# Mutating a minibinder against an HD domain protein

The target is an HD domain-containing protein, or possibly a single domain of it. The site is mostly helical, a stretch of aromatic and aliphatic side chains with several glutamates among them.

Target sequence: MKARFLDIYHTHITRPGADKLLQWLESTDFFTAPASTRFHLAREGGLLEHSLHVYDRLRKLYQSELAGGARLTPEQEETAAVCGLLHDINKANFYQVEMRNRKNEQGQWEQYPFYVIHDQLPYGHGEKSVYIISGFMRLSREEAMAIRWHMGFSDNDFLGGGYSVGGAFEKFPLAVLTHIADLEAAYLDECRE

The starting binder, 63 residues long: GVSEERLEEFKRVIREGLKKGPERAFLAFYRFLQENPDLTKEDLEELFDVFEEIAFSRMRKNQ

The binder meets the site with its second and third helices. Helix 2 covers target F153, F169 and H179, while helix 3 reaches from target L188 across I180 to E65. Every structure and effect described here comes from computational prediction, and none from measurement. Each step mutates the best binder so far, called the incumbent.

1. What does L33W/F48Y do? Prediction: affinity falls steeply in silico. In the incumbent, L33 on helix 2 touches target Y187, and F48 on helix 3 nestles among target L183, E184, Y187 and L188. The mutant cannot be placed reliably on the target. A bulkier ring and an added hydroxyl may crowd this shared patch, though either mutation could be responsible.

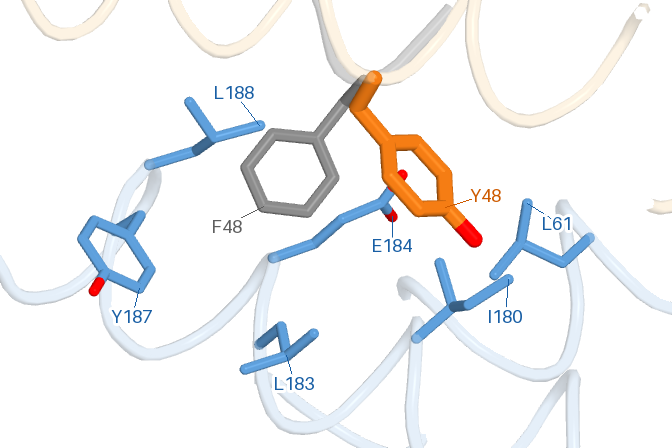
F48Y overlaid on the incumbent's pose near target L183, Y187 and L188, with the old side chain gray, the new one orange and target residues blue. The close-ups each come from a single predicted structure, whose polar contacts are dashed; a bond that most other predictions lack is treated as absent in the text.

2. How does F56E/R60E fare? Prediction: the modelled interaction gets much weaker. On helix 3, F56 lies against target E65, V176, L177 and I180, and R60 forms a salt bridge with that same E65. No dependable complex emerges with the glutamates, plausibly because they bring negative charge to a greasy surface and an acidic neighbour.

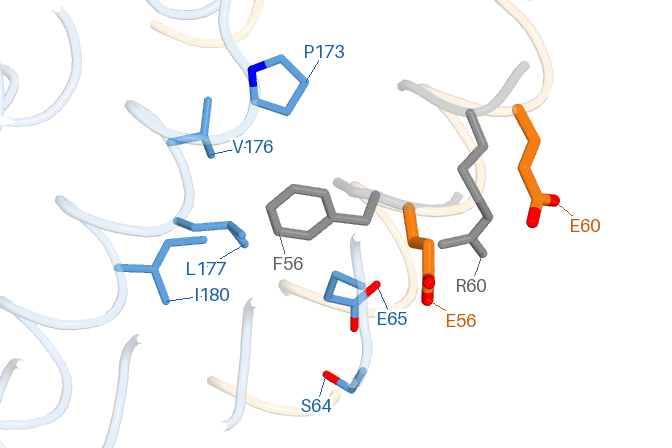
F56E/R60E overlaid on the incumbent's pose, with target E65, V176, L177 and I180.

3. What about Y30F/F51L? Prediction: the pair underperforms badly in silico. Y30 on helix 2 hydrogen-bonds to target H179 and touches F153 and L183, while F51 on helix 3 rests on target I180. The mutations remove a hydroxyl and an aromatic ring, and the binder's position becomes uncertain. This step alone cannot separate the two losses.

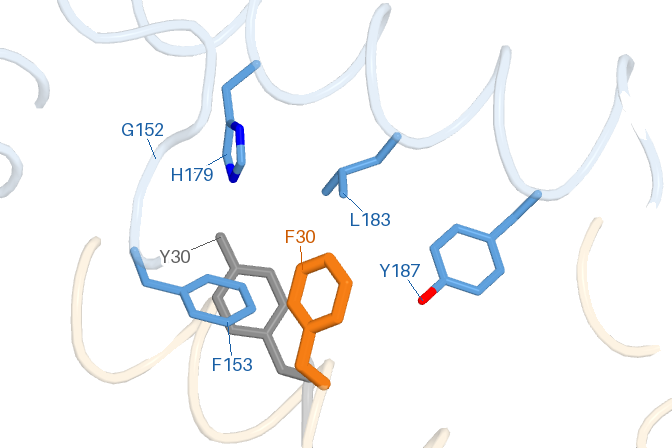
Y30F beside target F153, H179 and L183.

4. What happens with K41F? Prediction: it is expected to weaken binding greatly. K41, early in helix 3, leans on target L188 and hydrogen-bonds to its backbone. Phenylalanine's side chain cannot donate that bond, which may be why the mutant finds no convincing fit.

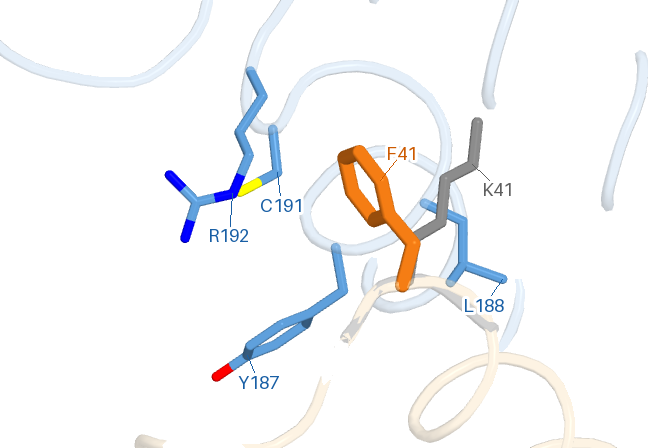
K41F overlaid on the incumbent's pose, near target Y187, L188 and C191.

5. How does E23L compare? Prediction: computed affinity drops sharply. E23 on helix 2 sits against target F153. Leucine looks like a natural partner for an aromatic ring, yet the mutant has no trustworthy placement, and the original contact does not explain why.

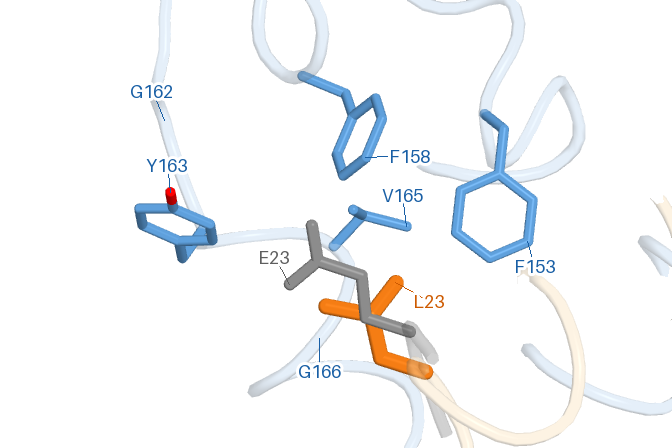
E23L with target F153, Y163 and G166.

6. What comes of L33F/E52S? Prediction: modelled binding is greatly reduced. Binder L33 touches target Y187, and E52 on helix 3 lies on target L61 and I180, close to the like charge of E184. The mutant's docking is unreliable. Serine should ease the repulsion, so lost packing at 52, the ring at 33, or both may outweigh that relief.

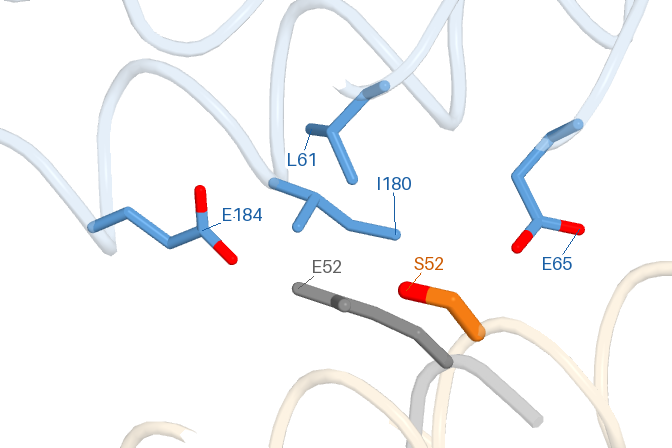
E52S with target L61, I180 and E184.

7. Where does E23H/F51M lead? Prediction: it underperforms the incumbent in silico. H23 keeps the contact with target F153 and adds G166, but M51 gives up the hold F51 has on target I180. Elsewhere, binder L27, F29 and M59 gain contacts, while P22 loses target G166. Leaving I180 is a plausible cost, though neither mutation is tested alone.

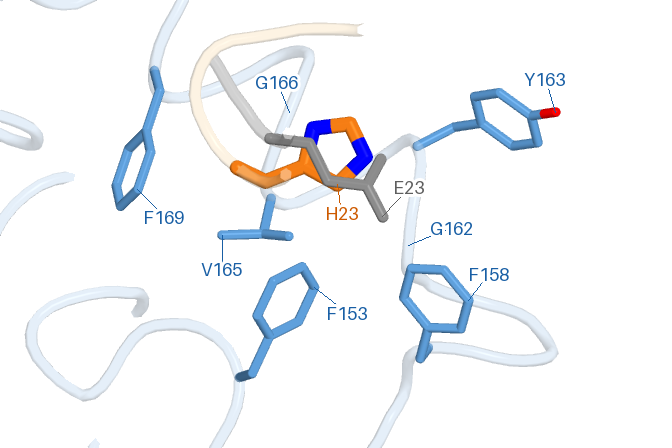
E23H among target F153, G166 and F169.

8. What is the effect of L27E/L44F? Prediction: the modelled interaction becomes far weaker. L27 on helix 2 has no persistent target contact, and L44 on helix 3 touches target L188. With no reliable mutant complex, the cause could be the new charge, the larger ring or both.

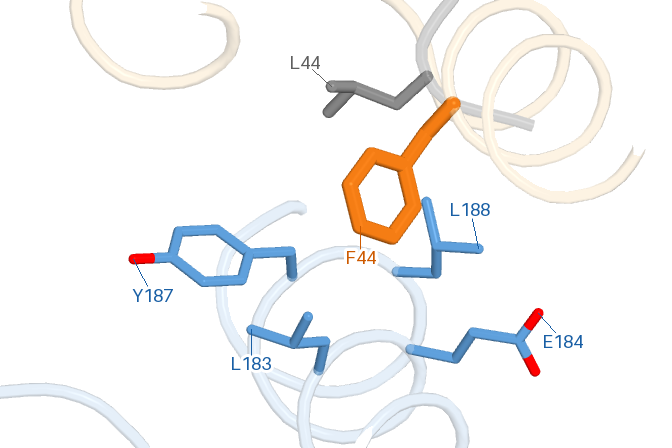
L44F near target Y187 and L188.

9. And Y30F on its own? Prediction: computed affinity falls a long way, and the binder's placement is again uncertain. Phenylalanine retains the ring that meets target F153 and L183 but lacks the hydroxyl that bonds to H179. That hydroxyl appears important to the starting design, and its loss could be enough to explain step 3.

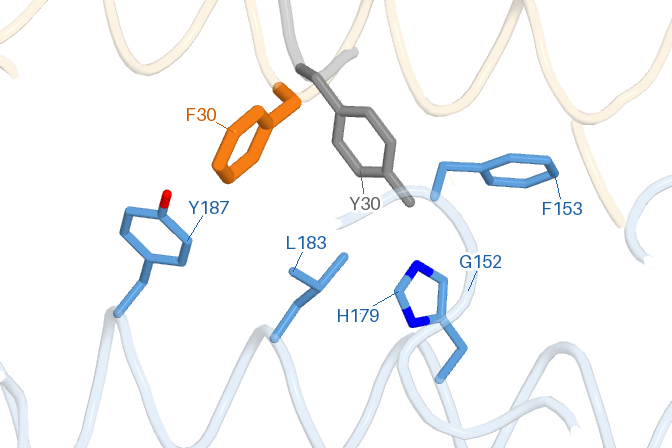
Y30F with target F153, H179 and L183.

10. What does R58Y do? Prediction: it is expected to strengthen binding, and the mutant becomes the incumbent. Neither arginine nor tyrosine at this helix 3 position makes steady contact with the target here. Binder Y30 gains a hydrogen bond to the backbone of target F153, while binder K41, E52 and F56 each lose some packing. The effect may be indirect, as the contacts offer no clear reason.

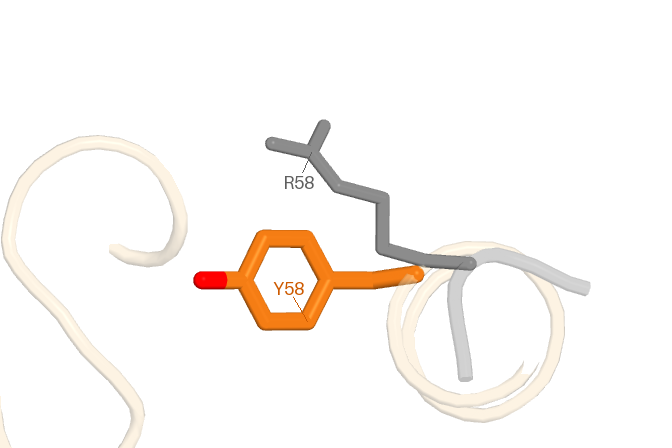
R58Y, with no target residue close enough to draw.

11. How does P22I/L44R fare? Prediction: modelled affinity rises, and both mutations are kept. On helix 2, I22 retains proline's contacts with target F169 and E170, drops G166, and adds a backbone hydrogen bond to E170, plausibly through the amide hydrogen that proline lacks. L44 by now only grazes target Y187 and L188, whereas R44 lies against Y187 and C191, bonds to the Y187 backbone and forms a salt bridge with target E193. Binder Y58 also gains packing and a hydrogen bond with target E170. Either mutation, or both, may supply the benefit.

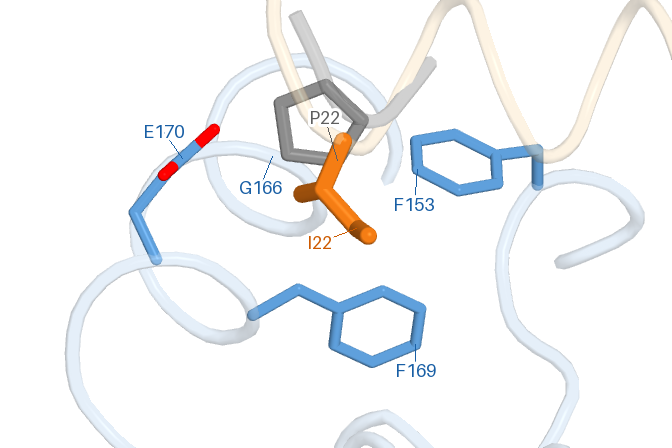
P22I beside target G166, F169 and E170.

12. What about L33A/L39I? Prediction: computed binding is reduced by a wide margin, with no dependable fit. Alanine probably falls short of target Y187, which L33 touches. Binder L39 sits in a loop and only brushes target E193, but a branched isoleucine could alter that loop, so the cause stays open.

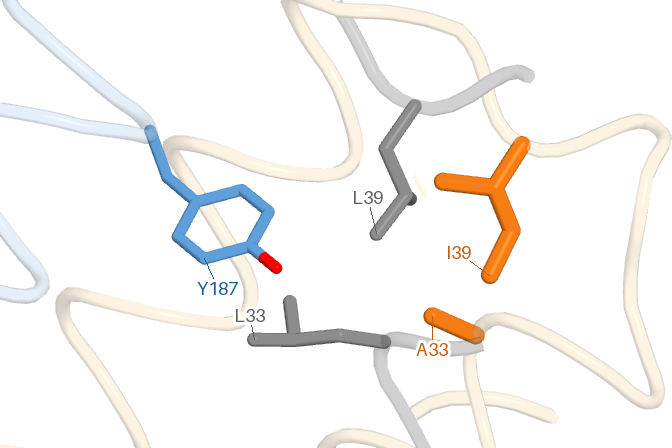
L33A/L39I with target Y187.

13. What happens with E23L/R44Y? Prediction: the mutant underperforms heavily in silico and cannot be docked with confidence. Tyrosine cannot reproduce the salt bridge from R44 to target E193. However, E23L, next to target F153, is very costly alone in step 5, so R44Y need not be to blame.

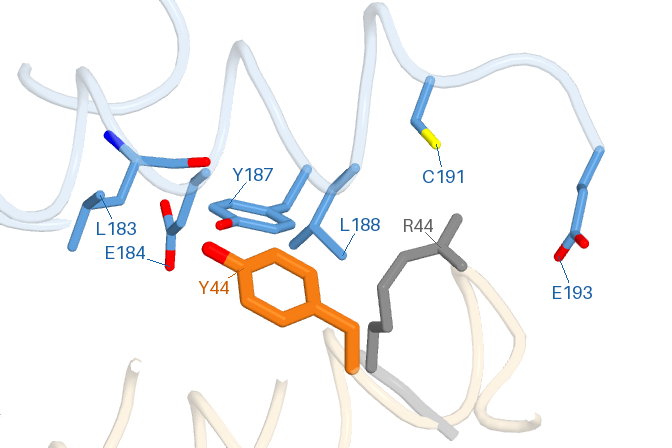
R44Y overlaid on the incumbent's pose, with target Y187, C191 and E193.

14. How does E23A/E52K compare? Prediction: the modelled interaction gets stronger, making this the incumbent. A23 still touches target F153. K52 keeps the packing on target I180 and turns a like-charge encounter with E184 into packing and a salt bridge, although binder I22 loses its packing on target E170. The charge reversal is an appealing explanation, but no variant isolates it.

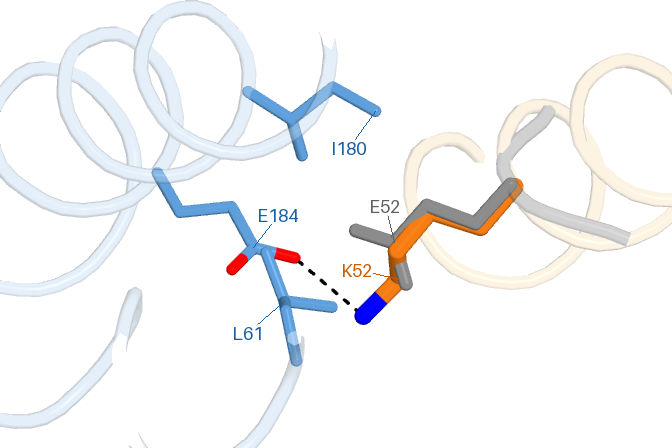
E52K with target L61, I180 and E184.

15. What comes of D43E? Prediction: computed binding is essentially unchanged, and the incumbent stays. This helix 3 position has no lasting target contact with either residue, and the mutation preserves its charge.

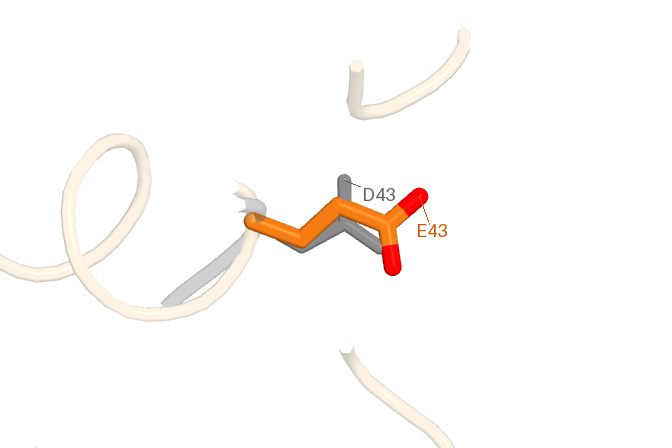
D43E, with no target residue near enough to show.

16. What is the effect of K19R/F26L? Prediction: modelled affinity holds about level, and neither mutation is kept. Position 19 on helix 1 makes no steady target contact before or after. F26 on helix 2 touches target F169, V176, H179, I180 and L183, of which leucine retains only F169 and H179. Binder Y30 loses its bond to target H179 and its packing on L183, and K52 its packing on target E184. New contacts from A23 to target F169 and from Y30 to target Y187 may compensate.

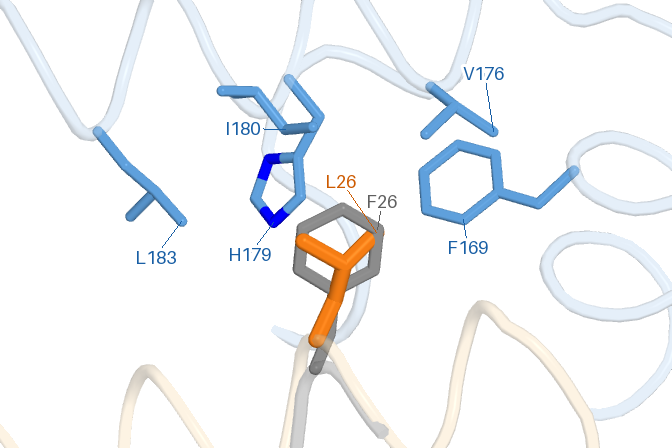
F26L among target F169, V176, H179, I180 and L183.

17. And F26L alone? Prediction: it roughly matches the incumbent in silico and is not carried forward. Leucine's footprint shrinks as before, A23 and Y30 make the same gains, and binder R24 reaches target F153. The bond from Y30 to target H179 again disappears without evident cost, so that bond alone may not explain step 9, or may matter less in this background.

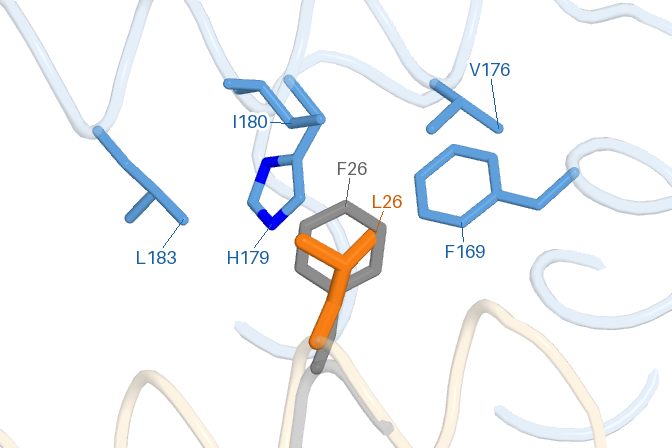
F26L with target F169, V176, H179, I180 and L183.

The best design overall is the incumbent from step 14, P22I/E23A/L44R/E52K/R58Y. Its predicted binding is far stronger than the starting design's, and its interface is modelled with confidence.

Final sequence: GVSEERLEEFKRVIREGLKKGIARAFLAFYRFLQENPDLTKEDREELFDVFKEIAFSYMRKNQ

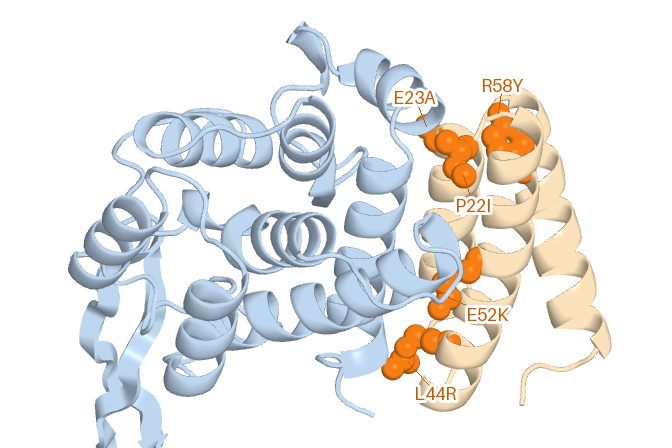
The final complex, with the target pale blue, the binder pale orange and the mutated side chains as orange spheres.

So what does this target want from a binder? The predictions favor a hydrophobic core spread over two helices. Binder F26, F48, F51 and F56 cover the target surface from F169 to L188, with L33 on target Y187 and M59 on target P173 and V176. Position 26 tolerates leucine, while position 30 prefers tyrosine to phenylalanine, at least in the starting design.

Around that core, the predictions favor partners for the target's glutamates and exposed backbone: K52 for target E184, R60 for target E65, Y58 and the I22 backbone for target E170, and K41 and R44 for the backbone of target L188 and Y187. Alanine is accommodated at 23, beside target F153.

The clearest mutations to avoid are Y30F, K41F and E23L, each predicted to be very costly alone. With less certainty, because they come only in pairs, the predictions also discourage resizing L33, placing aromatics at 44, replacing F48 or F51, and putting acids at 56 and 60.